The target is a DUF4352 domain-containing protein from Mycobacteriaceae.

Target sequence: MSERSSISSVISAARMATTGDPVDDGSLRFVVTSVGKANMQSDPQPAGVYFIADVNVTNMGKEPRSFDVQNQKLINAAGRKYAAMSADVVAAKLETKTVVVKPGEVIEVAMRFDVPREPKVTEIELHESPTSAGAKVRL

Starting binder sequence: MKRSMELKLKNDDKGLWYKAPPVDEKSSDPLDALIIPFVPKDKNGKPIYRRESAKDIEKIKLDGKEVTFEEYYEVIGFEFI

Structure prediction before any mutation:
Amino acid sequence: MSERSSISSVISAARMATTGDPVDDGSLRFVVTSVGKANMQSDPQPAGVYFIADVNVTNMGKEPRSFDVQNQKLINAAGRKYAAMSADVVAAKLETKTVVVKPGEVIEVAMRFDVPREPKVTEIELHESPTSAGAKVRL
Amino acid sequence: MKRSMELKLKNDDKGLWYKAPPVDEKSSDPLDALIIPFVPKDKNGKPIYRRESAKDIEKIKLDGKEVTFEEYYEVIGFEFI
Repeated sequence: MSERSSISSVISAARMATTGDPVDDGSLRFVVTSVGKANMQSDPQPAGVYFIADVNVTNMGKEPRSFDVQNQKLINAAGRKYAAMSADVVAAKLETKTVVVKPGEVIEVAMRFDVPREPKVTEIELHESPTSAGAKVRL
Repeated sequence: MKRSMELKLKNDDKGLWYKAPPVDEKSSDPLDALIIPFVPKDKNGKPIYRRESAKDIEKIKLDGKEVTFEEYYEVIGFEFI
């Protein structure tokens, strides 16, 4: 009887963040607002399928931080990780791989991933740096 | 065949319809699905290219007909997960 209450409490406390939930890695805060699969024809064509993730990035710290798409991963149901190839920043007109986020600044980025159609994409992992722990968001 | 596109921004006090680049399911840039380009004019009447988050767009027309966002994303071949 008491064991079920204890287990339920632990499971509830371990709930993974989902889209719309803010998550932190180091001094960067991320909000994943949407992820979609691009079924259109593209030039260049992907090896798999293009996925686009729309993420708000906030620098909560006091120093400028470089946001690098190569550190951001989509994760499929088999646990394989795929780095973002490029990003568009809403305020910019060009595709880029890095963007500097000033202290207190919020930017919106749309990141492109080339990922096999199967298994399904299940998570996105967002990083302040190549060596940081990262923050996972269930999709 | 590309369809003509216009969009109306949520926070535009003028309430204008802006021309966007034409779209179809065969040649759209996937990044444009979420950060949508449009073509306002500068102070001299010259067309310029701007971008807007899809979340800040109120309405979309394709070939002069207002469509839902669901219809728009079906036309360009973009599927949210």

Every structure here is a prediction, and all statements about binding are inferred from those predictions without any measurement.

The first variant carries D29→E/E79→W. Binder D29 only grazes target R112, while E79, on a strand, makes both a backbone hydrogen bond and a salt bridge with target K37. The predicted effect is strongly negative, and no reliable complex emerges. Tryptophan cannot form the salt bridge, which may contribute. The starting design remains the template, the best design so far, on which each variant is built and against which it is judged.

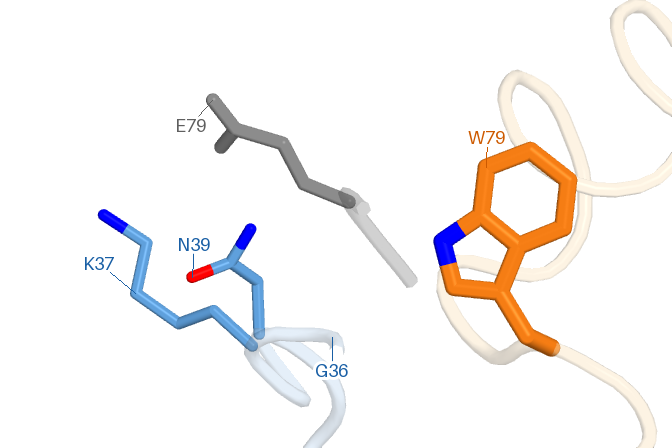
E79→W overlaid on the template's pose near target G36, K37 and N39, with the old side chain gray, the new one orange and target residues blue. In every panel, a dashed line is a polar contact in that particular model; the description keeps to bonds found in a majority of the models.

In I35→V/F78→Y, both mutations fall on binder strands. I35 rests against target D88, V90 and A110, and F78 covers target G36, K37, A38, M40 and I52. The modelled interaction gets much weaker. The shorter valine loses steady contact, while tyrosine hydrogen-bonds to the backbone of G36 and I52 but leaves M40. The binder also loses backbone bonds to M40 and Q41, so even conservative substitutions seem able to disturb the fit.

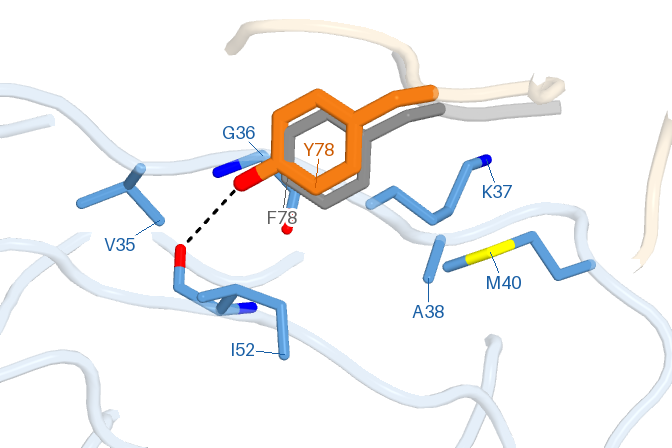
F78→Y with target V35 through A38, M40 and I52.

Binder R51 forms a salt bridge with target D88 and both touches and hydrogen-bonds to K93, while binder F80 lies against target S34. Changing them with R51→L/F80→M is expected to reduce affinity. Methionine still reaches S34 and leucine still touches K93, but arginine's polar bonds are gone, a plausible cost beside an acidic residue.

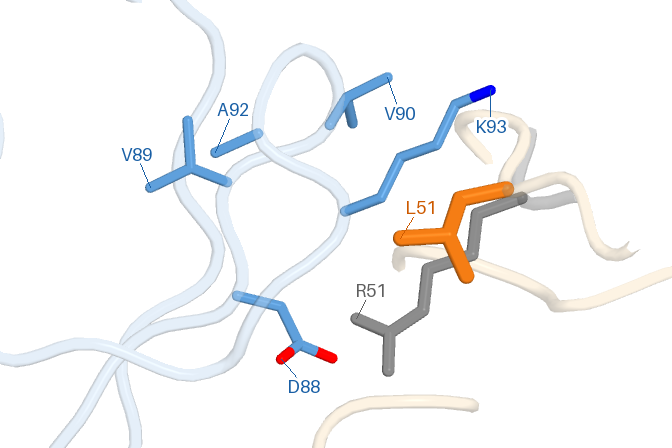
R51→L with target D88, V89, V90, A92 and K93.

The variant K46→E/S53→G alters a binder loop lysine with no stable target contact and a strand serine that hydrogen-bonds to target E108. The modelled interaction weakens sharply. Neither new residue engages the target. Glycine removes the bonding hydroxyl and may loosen the strand, though the charge reversal could also matter.

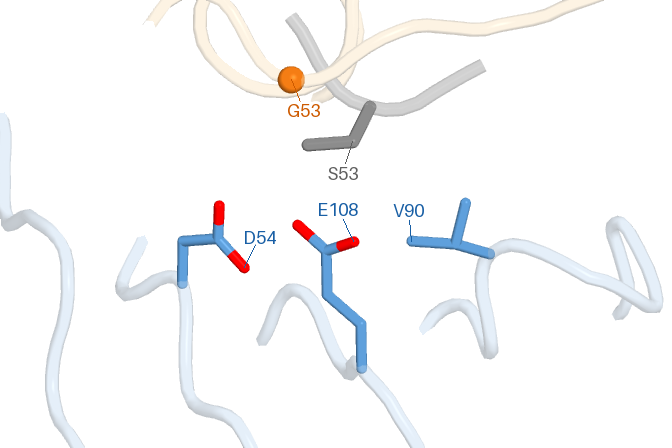
S53→G with target D54, V90 and E108.

L31→M/I35→R changes two hydrophobic binder residues. L31, in the first helix, contacts target I52, D88, E95, A110 and R112, and I35 lies against D88, V90 and A110. The predicted effect is positive, and this variant becomes the template. Methionine retains I52, D88 and A110. Arginine still packs against D88 and A110, but adds salt bridges to target D54 and E108 and a hydrogen bond to the E108 backbone. Its long stem and charged tip appear to suit a nonpolar patch bordered by acids, although the two mutations cannot be credited separately.

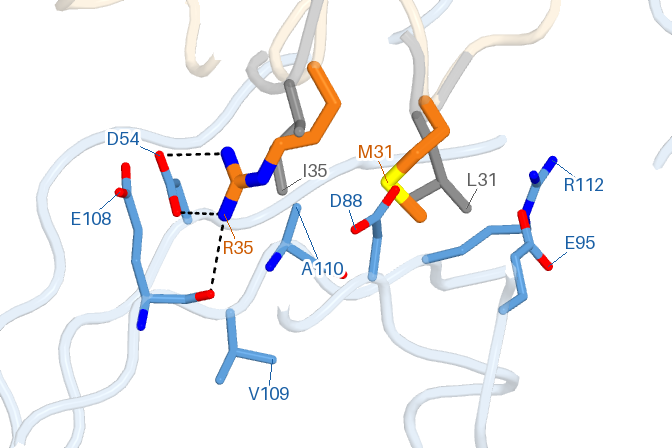
I35→R and L31→M with target D54, D88, E95, E108, A110 and R112.

Next comes R51→E/G77→I. In the template, binder R51 pairs with target D88, and G77 makes a backbone hydrogen bond with target N39. A large loss of affinity is expected, and the model finds no dependable binding arrangement. Glutamate could repel D88, and a branched isoleucine may not tolerate the loop shape that glycine allows.

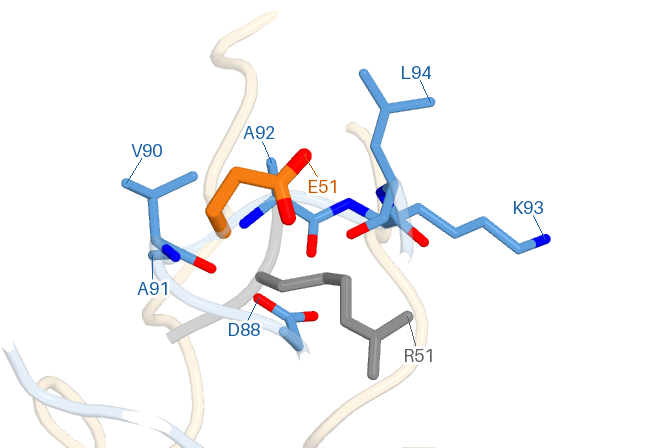
R51→E overlaid on the template's pose near target D88 and V90 through L94.

M31→K/R51→V replaces the binder methionine that packs against target I52, D88 and A110, together with the arginine paired with D88. The predicted effect is strongly negative. Lysine forms salt bridges with D88 and E95 but gives up I52 and A110, and valine makes no lasting contact. The link between binder D29 and target R112 also breaks. The new ion pairs apparently fail to repay these losses.

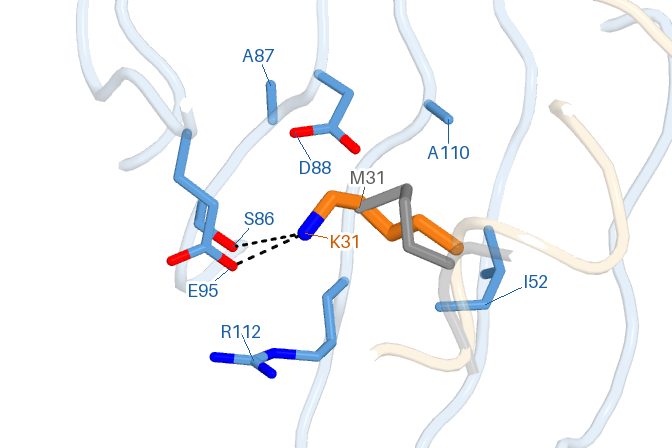
M31→K with target I52, D88, E95, A110 and R112.

Binder P30 sits at the first helix against target A38, M40, S42, Y50 and I52, while R35 bridges to target D54 and E108. With P30→E/R35→K, the modelled interaction gets far weaker. The binder shifts, leaving glutamate near the like-charged D54 and lysine against target L94. Putting a charge in place of proline on a largely nonpolar patch is a likely cause of the displacement.

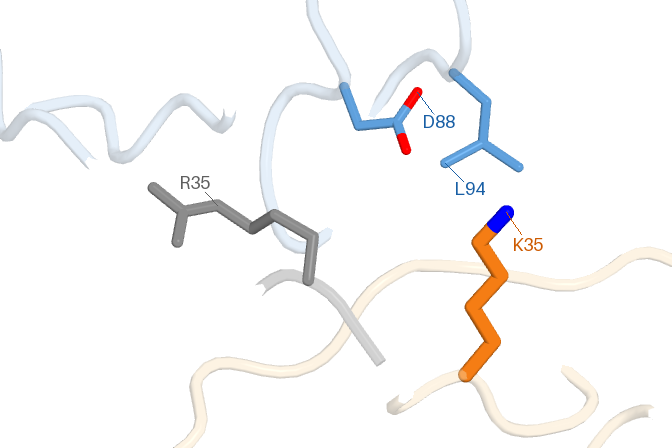
R35→K with target D88 and L94, the old binder overlaid on the new pose.

The pair E25→H/F78→D affects a binder loop residue that touches target M40 and bonds to the Q41 backbone, and the ring that spans target G36 through A38, M40 and I52. It is expected to reduce affinity greatly. No trustworthy pose results. A small, charged aspartate is probably a poor substitute on a surface that otherwise shelters an aromatic ring.

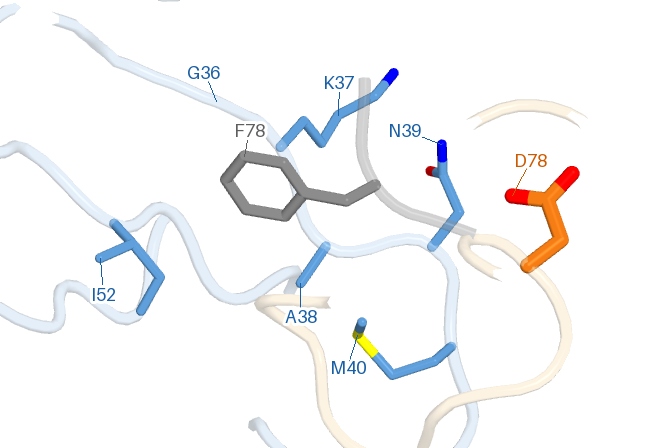
F78→D overlaid on the template's pose near target G36 through M40 and I52.

M31→Y/F80→M exchanges the binder's contact with target I52, D88 and A110 for a ring, and the ring beside target S34 for methionine. The predicted effect is negative. Tyrosine keeps those partners, adds A87 and R112, and hydrogen-bonds to target S86, while M80 stays on S34. However, binder D29 loses its salt bridge to R112, and R35 no longer packs on D88. The bulkier residue may gain its contacts at its neighbours' expense.

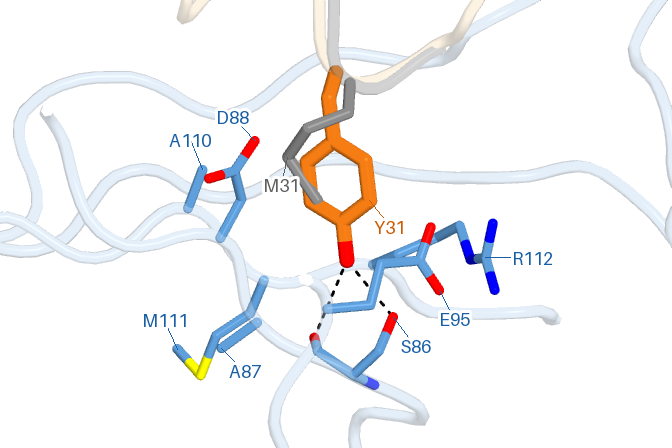
M31→Y with target S86, A87, D88, E95, A110 and R112.

In E25→D/R35→I, the binder glutamate beside target M40 and Q41 is shortened, and the arginine paired with target D54 and E108 reverts to isoleucine. The modelled interaction gets weaker. Aspartate merely brushes M40 and Q41, losing the backbone bond. Isoleucine resumes its packing on D88, V90 and A110 but offers the acids no polar partner. Either loss could account for the decline.

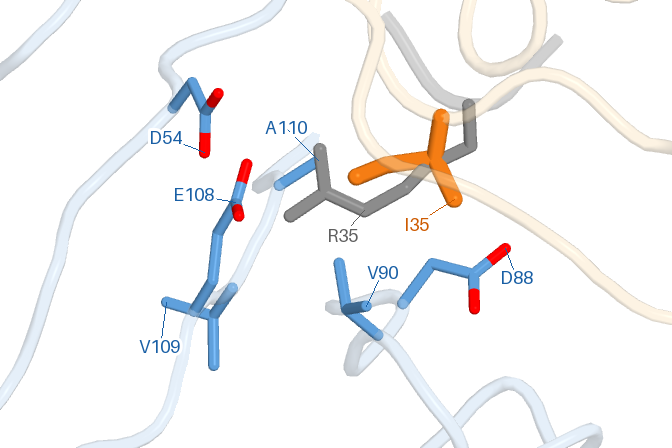
R35→I with target D54, D88, V90, E108 and A110.

L34→F/K55→S changes a binder helix leucine resting on target I52 and a loop lysine that now only skims target E108. Affinity is expected to fall substantially. Neither replacement holds a contact, and binder R35 comes away from target A110. The rigid ring may not fit where leucine does, so a larger hydrophobic residue need not bury more surface.

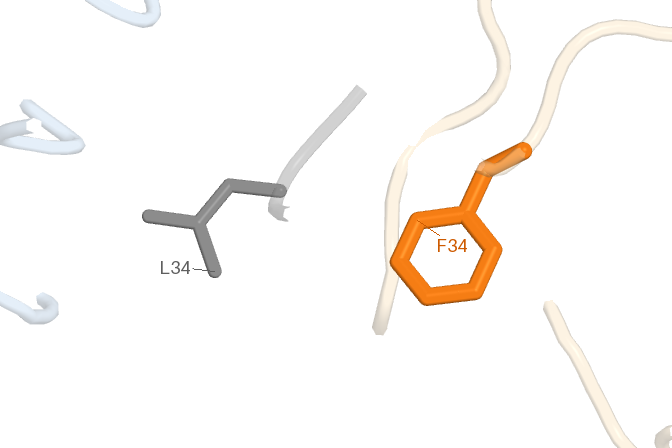
L34→F with the old binder overlaid on the new pose and no target residue within drawing range.

Binder E52 has no persistent target contact, whereas E79 makes a backbone bond and a salt bridge with target K37 and a hydrogen bond with N39. For E52→I/E79→I, the predicted effect is strongly negative. The isoleucine at 52 still touches nothing steadily. The one at 79 preserves the backbone bond and packs on K37 but loses the other polar links, and binder P30 leaves target A38 and S42. Strand pairing alone seems insufficient here.

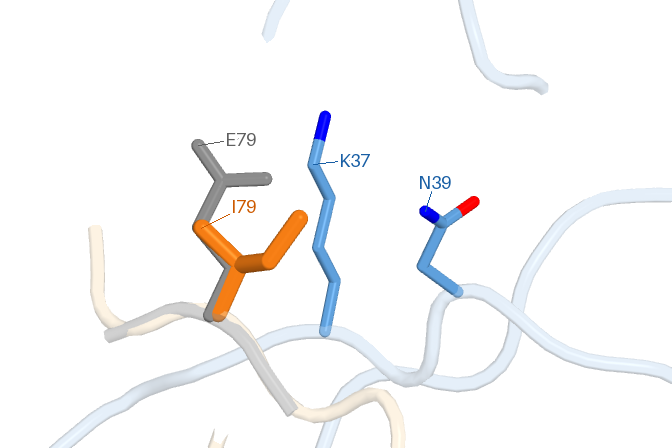
E79→I with target K37 and N39.

M31→E/L34→F alters two binder helix residues that share target I52, with M31 also touching D88 and A110. The modelled interaction becomes much weaker. The pose moves, and neither new side chain stays in contact. Glutamate would bring a negative charge toward D88, and phenylalanine again fails to take over leucine's packing.

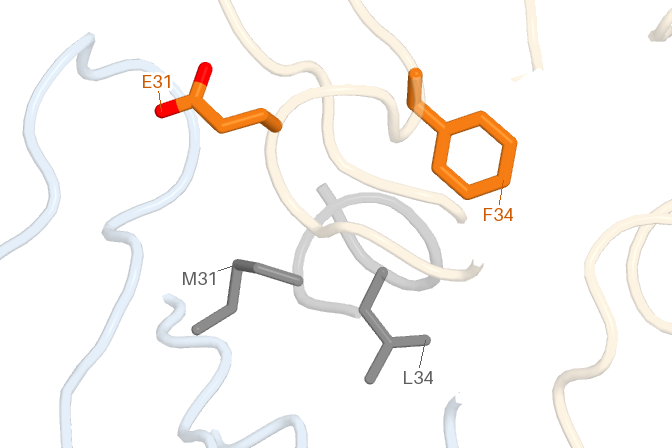
M31→E and L34→F with the old binder overlaid on the new pose and no target residue within drawing range.

The variant S53→Y/F80→N replaces the binder serine bonded to target E108 and the phenylalanine lying on target S34. It is expected to reduce affinity considerably. Tyrosine packs against V90 and E108, and asparagine hydrogen-bonds to S34, but serine's bond is lost, as is the salt bridge from binder R35 to E108. The tyrosine may crowd a site that accommodates a small hydroxyl more easily.

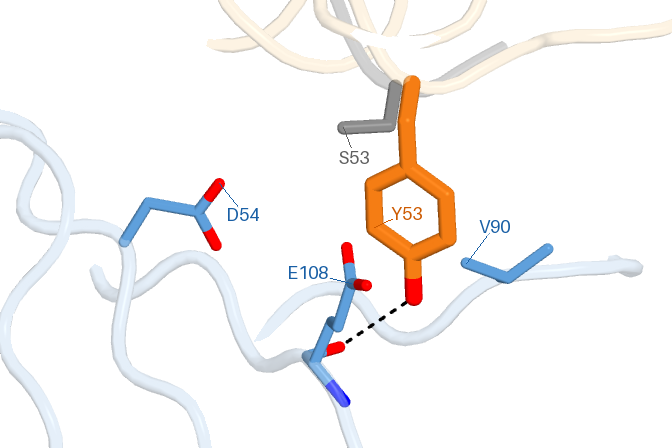
S53→Y with target D54, V90 and E108.

M31→A/R35→K trims the binder side chain on target I52, D88 and A110 and swaps the basic residue facing target D54 and E108. The predicted effect is negative. Lysine keeps both salt bridges, though not the bond to the E108 backbone, and alanine hardly reaches the target. Because lysine can occupy this site, its earlier move to L94 probably owed much to the accompanying P30→E.

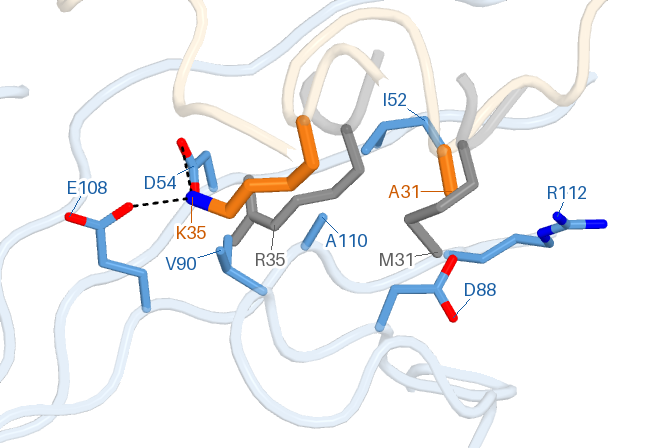
R35→K and M31→A with target I52, D54, D88, V90, E108 and A110.

Binder E25 touches target M40 and bonds to the Q41 backbone. The C-terminal I81 bonds to the backbone of target V35 and nestles among V35, F51, V121 and L139. With E25→S/I81→L, the modelled interaction is essentially unchanged, and the template is retained. Serine keeps the backbone bond, and leucine reproduces isoleucine's contacts. Glutamate thus seems dispensable at 25, and the hydrophobic pocket appears to accept either isomer.

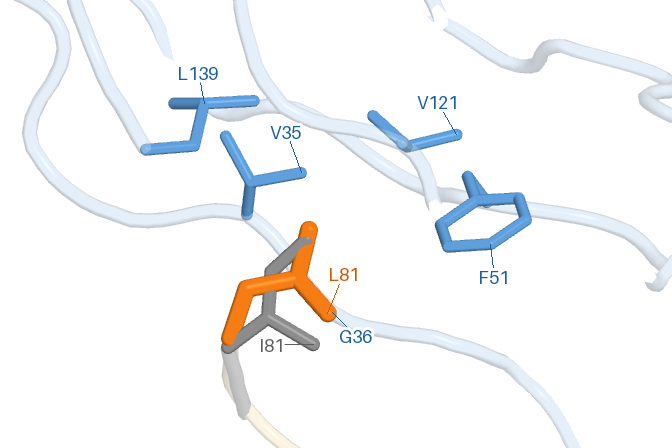
I81→L with target V35, G36, F51, V121 and L139.

D29→E/F78→I lengthens the binder aspartate that pairs with target R112, close to the like-charged E95, and replaces the ring over target G36 through A38, M40 and I52. The predicted effect is strongly negative. Glutamate loses the salt bridge and only brushes M40, while isoleucine reaches just A38 and M40. Conserving charge or hydrophobicity seems inadequate when length and shape change.

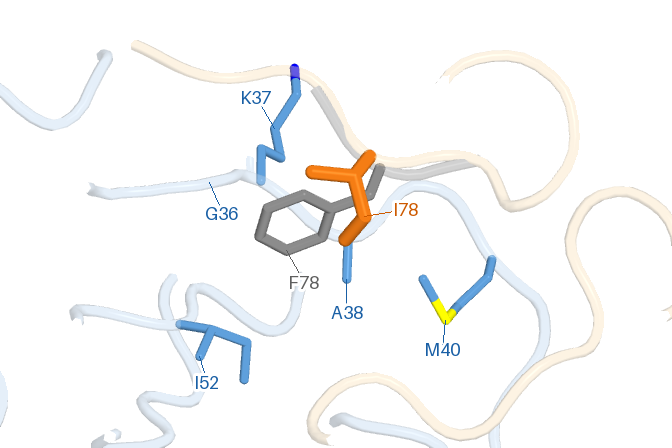
F78→I with target G36, K37, A38, M40 and I52.

E25→R/R35→N reverses the charge of the binder residue beside target M40 and Q41 and removes the arginine paired with target D54 and E108. The variant is expected to enhance affinity and becomes the template. R25 keeps the backbone bond to Q41. Asparagine hydrogen-bonds to target D88 and the A91 backbone and packs on V90. Binder K55 now pairs with D54 and E108 and bonds to target T33, while binder L34 gains D54 and R51 settles against L94. The benefit may come from this redistribution, in which both acids keep a partner, but neither mutation is tested alone.

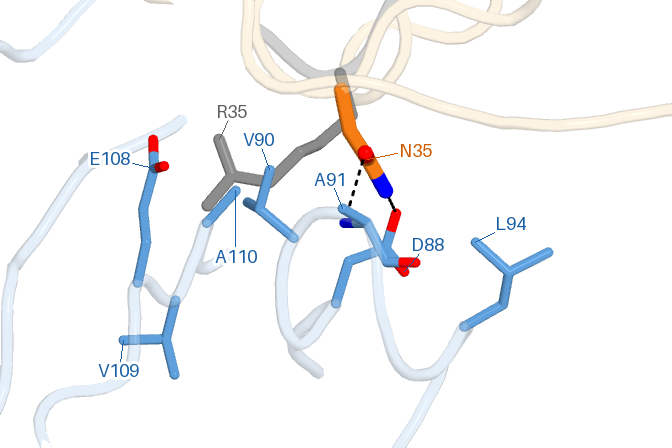
R35→N with target D88, V90, A91, L94, E108 and A110.

This design is the best overall. It differs from the start by E25→R/L31→M/I35→N, its interface is modelled with confidence, and its predicted binding is far stronger.

Final binder sequence: MKRSMELKLKNDDKGLWYKAPPVDRKSSDPMDALNIPFVPKDKNGKPIYRRESAKDIEKIKLDGKEVTFEEYYEVIGFEFI

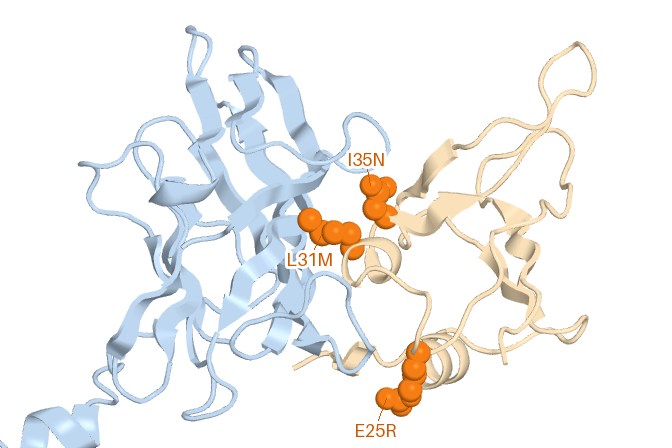
The final complex, with the target pale blue, the binder pale orange and the side chains that differ from the start as orange spheres.

The predictions favor a binder whose C-terminal segment makes backbone hydrogen bonds with target V35, K37 and N39. Along it, they favor glycine at binder position 77, phenylalanine at 78 over the patch around target I52, glutamate at 79 facing K37, phenylalanine at 80, and isoleucine or leucine at 81 in the pocket of V35, F51, V121 and L139. Position 25 bonds to Q41 through its backbone and accepts glutamate, serine or arginine.

In the binder's first helix, the models prefer compact or flexible nonpolar residues around target I52: P30, M31 and L34, with D29 nearby to pair with target R112. The target's acidic D54, D88 and E108 favor well-placed donors, supplied by binder N35, S53 and K55, with arginine an alternative at 35. Every variant replacing binder R51 fares worse, although its partner varies among the models.

Since all mutations come in pairs, these preferences are inferences. The predictions argue against charges at binder positions 30, 31 and 78, larger rings at 31, 34 and 53, and removal of the acid at 79. They also disfavor new contacts that come at the cost of established ones nearby.